Side-chain swaps in a nanobody against a Streptomyces DUF4351 protein

The target, a DUF4351 domain-containing protein from Streptomyces, or possibly one domain of it: MAVGTYFPGRGTIVEESYLKGKEEGQAVERALSVLRVLDARQIDTTDAVRARITGCTDLDTLERWFSRALTAGEADDLFVDE

The starting binder, a nanobody numbered sequentially along its chain: QVQLQESGGGLVQAGGSLRLSCAASGYTSSIEYTGWYRQAPGKEREFVAAIASYGSTGYADSVKGRFTISRDNAKNTVYLQMNSLKPEDTAVYYCAAFVYSGTYRRYWGQGTQVTVSS

Predicted starting complex, target first:
């Protein structure tokens, strides 16, 4: 282990918990970015739509929704084929 | 406040390439995403591409596979690599930064002309 750098133990429950927490933080940030794009583009969102976006933990899905939000005409456009 | 300066436009033959740059200055840490937009004479400004502060990208269908947006955080600069250019890509290209700090603000550059000849 490099001096001055913390690494959780490889393959342990502590390492797994750390990596999961990091992914969840990224998902929260990306969900907020999707919502902010929609808001900046003045696309209305229902409570159900917002809950669906904020409840998503899959980074690939959130990245896809961000891309769609940039050109969406309405909020449901994010969810085409999903 | 955020200031944006576009560069890299010019005249190119169809099939050619150009790389546009959008240099940002000011309170750049508050930028949520930066986008490229274009406006041809007599037409409305249309979306081309955007990149989020965390790296996600989006493209208009008309440019997918030909244009690539990227960012150099050390230079606070967003790039648009434009390949396989077509005459219909001729336009003034503008970059825009979308900033959130309690409210949304949009900052525009002054634009750079891209002309694609047949």
């Amino acid at each position: 282990m490099a001096v001055g750098t913390y690494f959780p133990g490889r393959g342990t429950i502590v390492e797994e918990s750390y990596l999961k927490g990091k992914e969840e933080g990224q998902a929260v940030e990306r969900a907020l970015s999707v919502l902010r794009v929609l808001d900046a583009r003045q696309i209305d969102t229902t409570d159900a739509v917002r809950a669906r976006i904020t409840g998503c933990t899959d980074l690939d899905t959130l990245e896809r929704w961000f891309s769609r939000a940039l050109t969406a005409g309405e909020a449901d456009d994010l969810f085409v084929d999903e | 406040q955020v200031q944006l300066q576009e560069s890299g436009g010019g005249l190119v033959q169809a099939g050619g390439s150009l790389r546009l740059s959008c240099a940002a200055s000011g309170y750049t840490s508050s930028i949520e995403y930066t986008g490229w937009y274009r406006q041809a004479p007599g037409k409305e400004r249309e979306f081309v591409a955007a990149i989020a502060s965390y790296g996600s990208t989006g493209y208009a269908d008309s440019v997918k596979g030909r244009f690539t947006i990227s960012r150099d955080n050390a230079k606070n600069t967003v790039y648009l690599q434009m390949n396989s250019l077509k005459p219909e890509d001729t336009a003034v290209y503008y970059c825009a930064a979308f900033v959130y700090s309690g409210t949304y603000r949009r900052y525009w550059g002054q634009g750079t002309q891209v002309t694609v000849s047949s």

The site lies on the target's helices. One stretch presents Arg36, Val37, Asp39 and Ala40, mixing charges with small nonpolar groups, and another presents Phe66, Leu70 and Thr71. In the starting binder's CDR1 loop, Glu32 forms a salt bridge with target Arg36 and Tyr33 rests on target Val37. From CDR2, Ala52 and Ser56 meet target Phe66 and Ala50 meets target Leu70, while framework Phe47 covers target Leu70 and Thr71. Tyr104 of CDR3 lies against target Arg36, Asp39 and Ala40.

All structures and effects on binding here are a model's predictions, plausible guesses that have not been measured. Every swap is made in the binder, on the running best, which at first is the starting design.

The mutant Tyr100→Ser + Tyr104→Met shows a predicted loss in affinity. In CDR3, Tyr100 has no lasting contact with the target, whereas Tyr104 hydrogen-bonds to the backbone of target Arg36. Methionine has neither the ring nor the hydroxyl, which may account for the loss, although the mutant cannot be placed reliably and either swap could contribute.

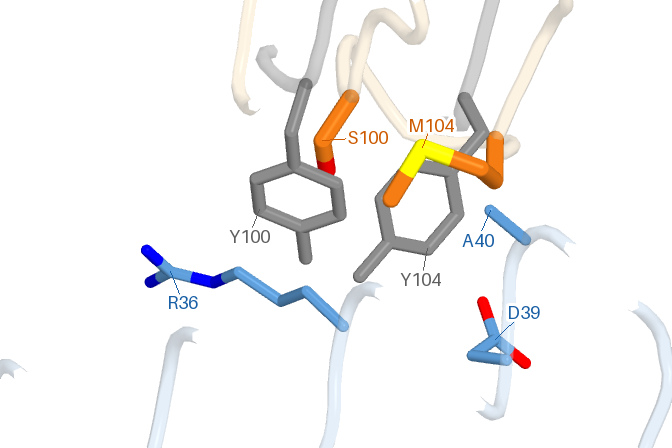
Tyr100→Ser + Tyr104→Met near target Arg36, Asp39 and Ala40, with old side chains in gray, new ones in orange and target residues in blue. Only one of the repeated predictions is pictured each time, with dashes for its possible hydrogen bonds; the text follows the consensus of the predictions, so the two can differ.

Once Tyr33→Leu + Tyr54→Phe is introduced, the nanobody is predicted to become a much weaker binder. Leucine replaces the flat ring on target Val37 with a shorter, branched group. In CDR2, phenylalanine removes the hydroxyl from a residue that only grazes target Glu29 and Ser33. The firmer contact, at binder position 33, seems the likelier casualty, but no dependable pose confirms this.

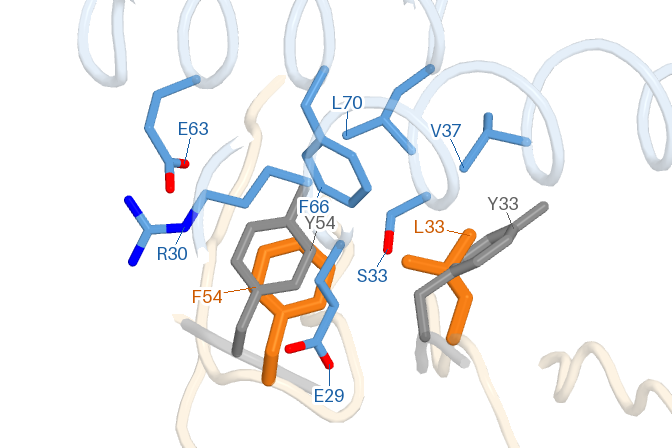
Tyr33→Leu + Tyr54→Phe with target Glu29, Ser33, Val37 and Phe66.

Versus the running best, Ser56→Gln + Gly58→Arg is expected to bind worse. Both swaps lengthen small CDR2 residues: Ser56 sits against target Phe66, and Gly58 brushes target Ser67 and Leu70. The new contacts are uncertain, but long polar chains may be hard to accommodate so close to the helix.

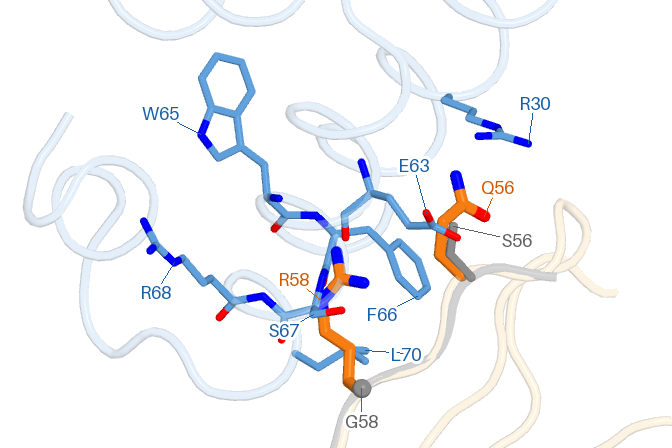
Ser56→Gln + Gly58→Arg beside target Glu63, Phe66, Ser67 and Leu70.

Following Tyr33→Asp + Tyr104→Phe, the binder is modelled to hold the target far more weakly, with no settled position. Aspartate brings a charge to the place where a ring covered target Val37. Phenylalanine keeps the ring at 104 but has no side-chain group to hydrogen-bond with the backbone of target Arg36. Either change could be costly.

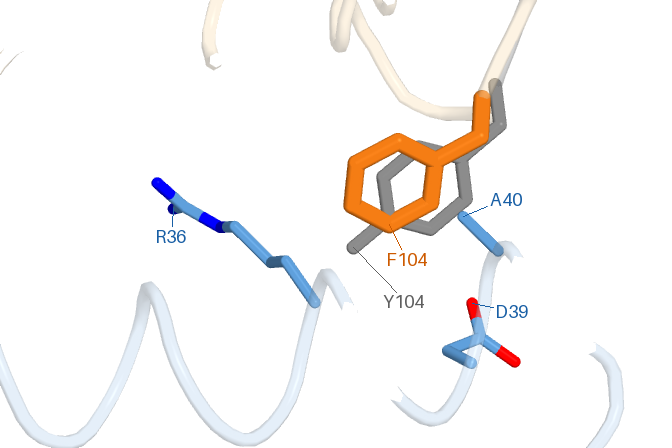
Tyr104→Phe beside target Arg36, Asp39 and Ala40.

The prediction marks Gly58→Ala + Tyr100→Arg as probably a much worse binder. Gly58 only skims target Ser67 and Leu70, and Tyr100 has no steady partner, so the old contacts do not explain the drop, and the new ones are unresolved. Glycine may permit a close approach or a backbone shape that alanine hinders, or the added arginine may be repelled by target Arg36.

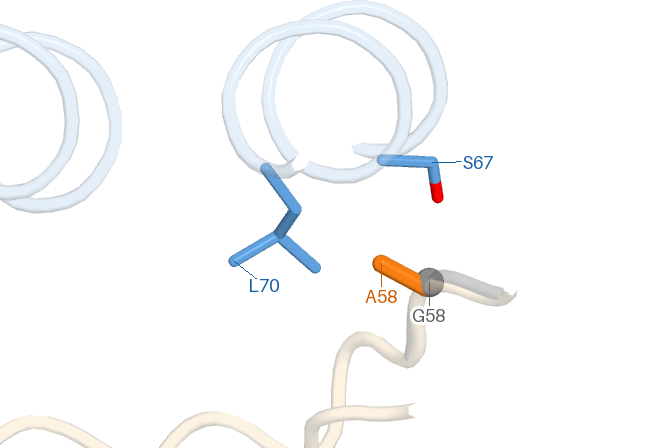
Gly58→Ala beside target Ser67 and Leu70.

Tyr54→Met + Tyr104→His, when placed in the running best, shifts predicted binding favorably. Where Tyr54 only grazed the surface, the flexible Met54 settles against target Glu29 and Leu32. His104 gives up the tyrosine's contact with target Arg36, keeps those with Asp39 and Ala40, and gains a hydrogen bond to Asp39. An imidazole ring, able to donate a hydrogen bond, is a natural partner for an acidic residue. The share due to each swap is unknown, and both are carried forward.

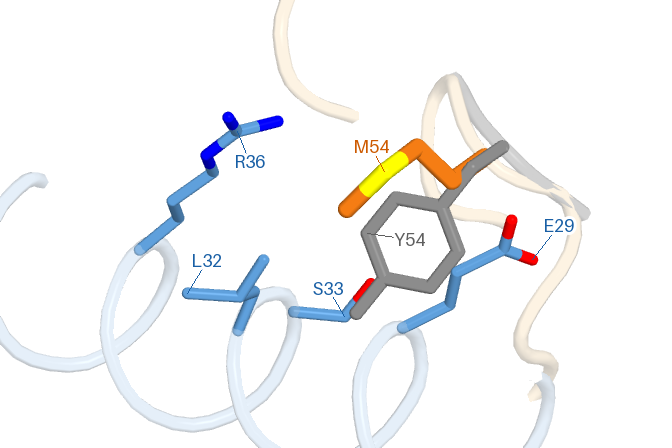
Tyr54→Met with target Glu29, Leu32, Ser33 and Arg36.

The mutant Tyr59→Thr + His104→Tyr shows a large computed loss in affinity and has no trustworthy pose. Restoring tyrosine removes the histidine's hydrogen bond to target Asp39, while threonine strips the ring from a CDR2 residue in faint contact with target Ser67. Tyrosine served at 104 in the starting design, so the swap at 59 may bear part of the cost.

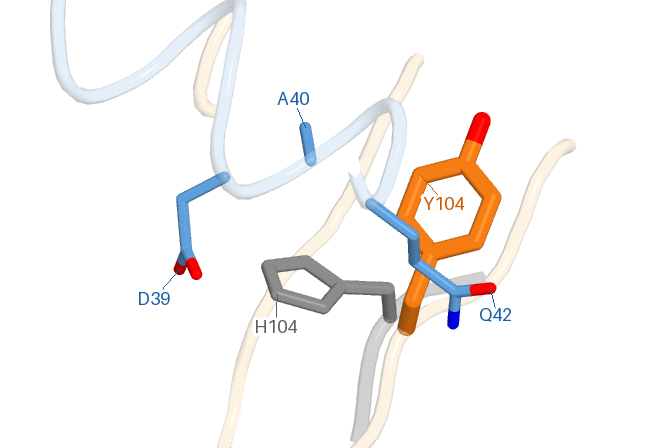
His104→Tyr near target Asp39, Ala40 and Gln42.

Once Glu32→Lys + Ser53→Val is introduced, the nanobody is expected to be a far weaker binder. In the running best, Glu32 of CDR1 and Ser53 of CDR2 touch target Arg36 only lightly. The mutant's placement is unclear, but lysine would set a positive charge near that arginine, and valine would replace a small polar neighbor with a branched nonpolar one. Repulsion is a reasonable suspect.

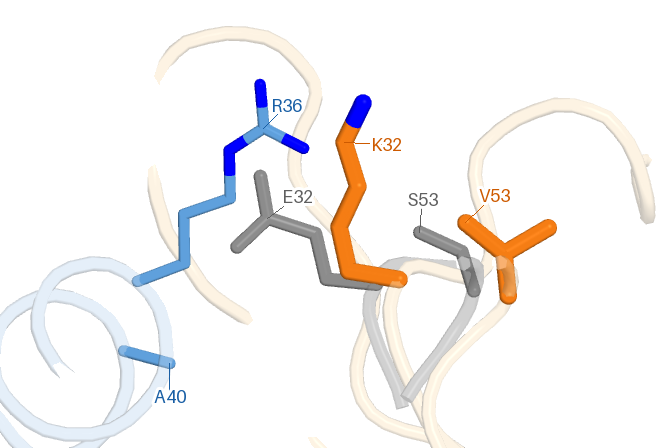
Glu32→Lys + Ser53→Val near target Arg36 and Ala40.

Versus the running best, Met54→Tyr + Tyr100→Trp is predicted to bind better. The restored Tyr54 trades the methionine's contacts with target Glu29 and Leu32 for target Arg30 and Ser33, and hydrogen-bonds to the serine. Trp100 lies against target Arg36, where tyrosine had no steady contact; a broad, electron-rich indole suits an arginine side chain.

Other contacts appear as well: binder Tyr33 reaches target Phe66, binder Ser56 reaches target Glu63, and binder His104 reaches target Arg36. Since Tyr54 was scarcely engaged in the starting design, its new role probably reflects a reseating of the whole interface. This mutant becomes the running best.

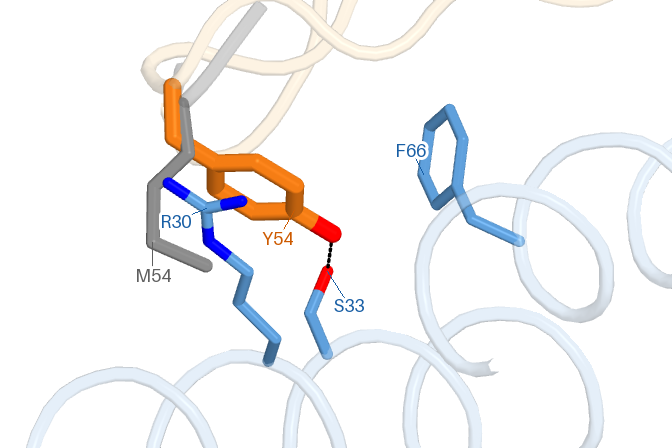
Met54→Tyr with target Arg30, Ser33 and Phe66.

Following Thr57→Tyr + His104→Asn, predicted binding is much weaker and the pose indeterminate. Asparagine can donate a hydrogen bond, but it lacks the ring that His104 lays against target Arg36, Asp39 and Ala40. Tyrosine adds considerable bulk in CDR2, where Thr57 just brushes target Phe66 and Ser67. Lost surface at one position or crowding at the other could be responsible.

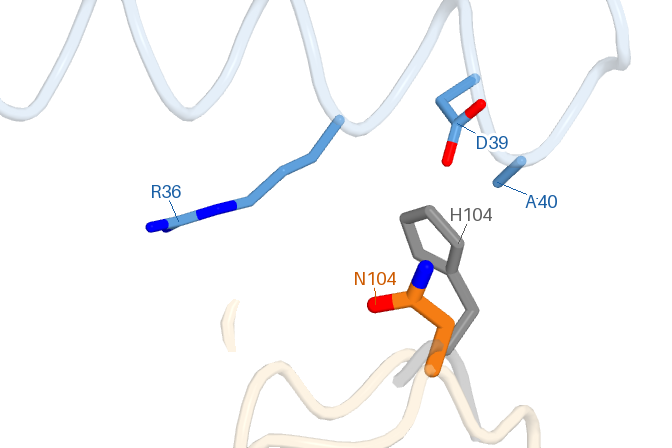
Thr57→Tyr and His104→Asn are represented by a close-up of the latter with target Arg36, Asp39 and Ala40.

Tyr33→Glu + Ala52→Leu is probably a far worse binder, by the model's estimate. Binder Tyr33 now spans target Val37, Phe66 and Leu70, a nonpolar patch that offers a carboxylate little in return for shedding its water. Ala52 already touches target Phe66, so leucine may not fit. Both readings are inferences, as no convincing complex emerges.

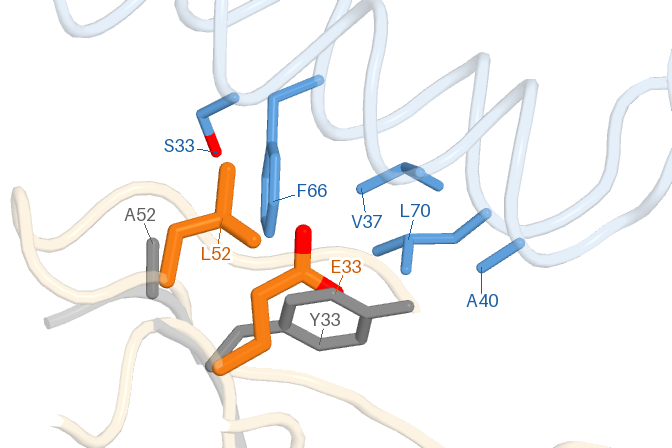
Tyr33→Glu + Ala52→Leu among target Ser33, Val37, Phe66 and Leu70.

Ser56→Asp + His104→Ala, when placed in the running best, shifts computed binding very unfavorably and leaves the geometry in doubt. Ser56 lies against target Glu63 and Phe66, so aspartate would bring like charges together. Alanine at 104 removes both the ring and its hydrogen bond to target Asp39. The two ends of the interface may suffer at once.

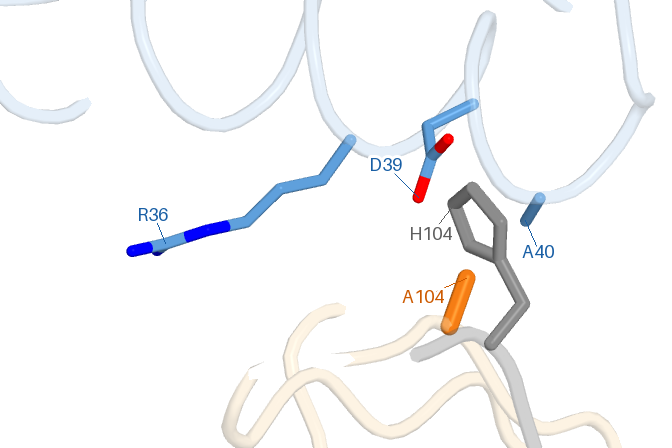
His104→Ala beside target Arg36, Asp39 and Ala40.

The mutant Tyr33→Ile + Gly58→Ile shows a steep predicted loss in affinity, with no reliable placement. Isoleucine is nonpolar enough for target Val37, Phe66 and Leu70, but may lack the reach and flat face of tyrosine. At 58 it inserts a branched group where glycine passes close to target Ser67 and Leu70. Adding hydrophobic side chains is apparently not enough.

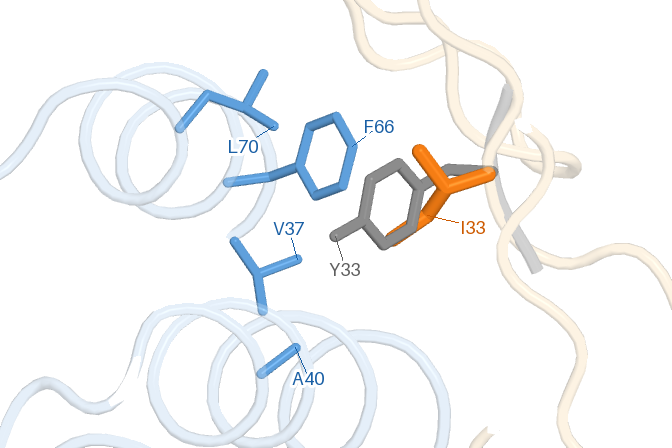
Tyr33→Ile with target Val37, Ala40, Phe66 and Leu70.

Once Ser56→Phe + Gly58→Ile is introduced, the nanobody is modelled as a much weaker binder. An aromatic ring might seem a good partner for target Phe66, but serine already reaches that residue and target Glu63. No clear pose results; presumably bulk at 56, at 58 or at both holds CDR2 away from the helix.

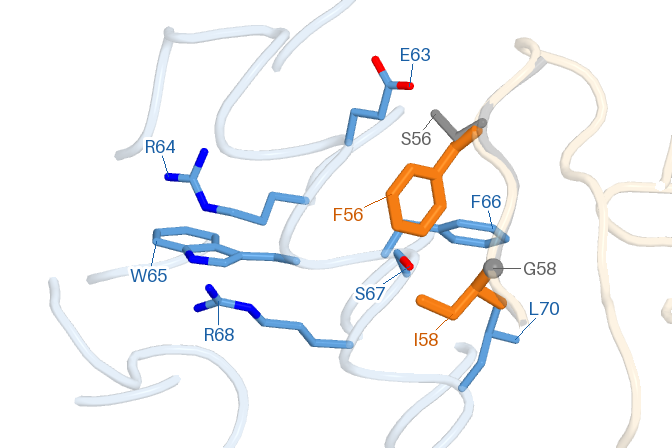
Ser56→Phe + Gly58→Ile along target Glu63, Phe66, Ser67 and Leu70.

Versus the running best, Tyr33→His + Thr57→Val is expected to bind far worse. Histidine offers a smaller, more polar ring to target Val37, Phe66 and Leu70. Valine keeps the shape of Thr57, which lightly touches target Phe66 and Ser67, but drops its hydroxyl. Poorer coverage of the nonpolar patch is plausible, though the mutant's contacts cannot be established.

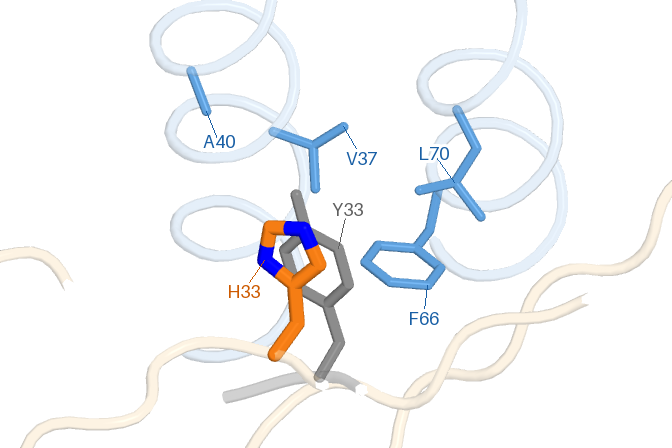
Tyr33→His with target Val37, Ala40, Phe66 and Leu70.

Following Tyr33→Phe + Gly58→Ala, the binder is predicted to hold the target much more weakly, again without a definite pose. These are minimal changes: a hydroxyl leaves the ring lying on target Val37, Phe66 and Leu70, and a methyl appears near target Ser67 and Leu70. No hydrogen bond from binder Tyr33 is evident, so its contacts do not explain the loss. Every mutant that replaces Gly58 has fared worse, which casts suspicion on the alanine without isolating it.

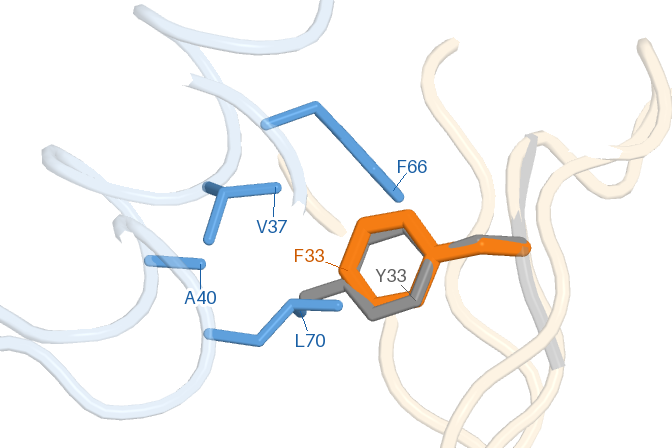
Tyr33→Phe with target Val37, Ala40, Phe66 and Leu70.

The prediction marks Glu32→Asp + Ser56→Ala as probably a much better binder. In the running best, Glu32 lies against target Ser33 and Arg36, hydrogen-bonding to the first and forming a salt bridge with the second. The shorter Asp32 keeps only the salt bridge. Ala56 retains the serine's contacts with target Glu63 and Phe66, while binder Tyr33 loses touch with target Leu70.

The contacts alone do not explain so large a gain. Aspartate may hold its charge in place with less flexibility to surrender, and alanine may sit more comfortably than a hydroxyl-bearing residue against an aromatic ring. Both swaps are kept, and neither can be credited alone.

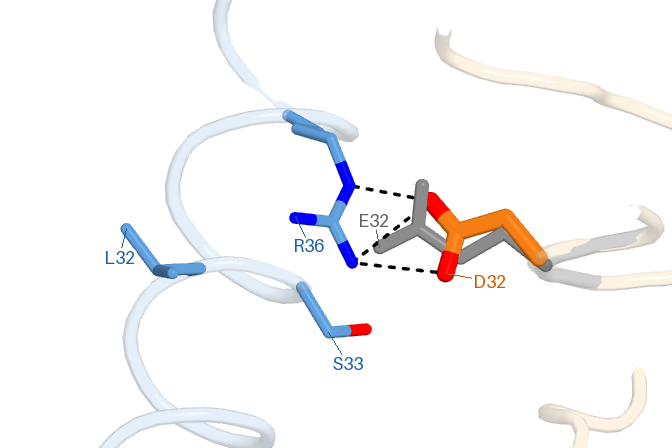
Glu32→Asp with target Leu32, Ser33 and Arg36.

This last mutant is the best design overall, with a confidently modelled interface and far better predicted binding than the start. Its net changes are Glu32→Asp + Ser56→Ala + Tyr100→Trp + Tyr104→His.

Its sequence is: QVQLQESGGGLVQAGGSLRLSCAASGYTSSIDYTGWYRQAPGKEREFVAAIASYGATGYADSVKGRFTISRDNAKNTVYLQMNSLKPEDTAVYYCAAFVWSGTHRRYWGQGTQVTVSS

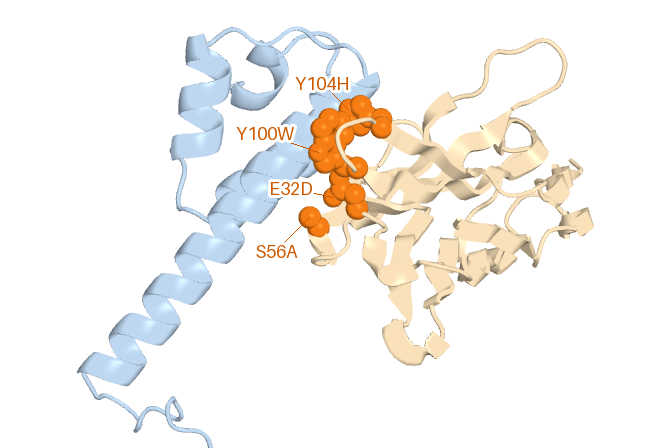
The whole final complex, with the target in pale blue, the binder in pale orange and the side chains that differ from the start as orange spheres.

The predictions favor a binder that surrounds target Arg36, with a short acidic residue at 32 for the salt bridge, tryptophan at 100, and histidine at 104, which also hydrogen-bonds to target Asp39 and covers Ala40. They favor tyrosine at binder position 33, bridging target Val37 and Phe66, and tyrosine at 54, lying against target Arg30 and hydrogen-bonding to target Ser33.

Along the stretch from target Glu63 to Thr71, they favor small binder residues: alanine at 50, 52 and 56, and glycine at 58. These sit alongside Thr57, whose backbone hydrogen-bonds to target Ser67, and framework Phe47, which covers target Leu70 and Thr71.

The predictions argue against bulk at binder positions 52, 56, 57 and 58, a positive charge near target Arg36, a negative charge near target Glu63, and replacing binder Tyr33 or His104. Because every swap is tested with a partner, these preferences describe a pattern across mutants and remain uncertain for any single position.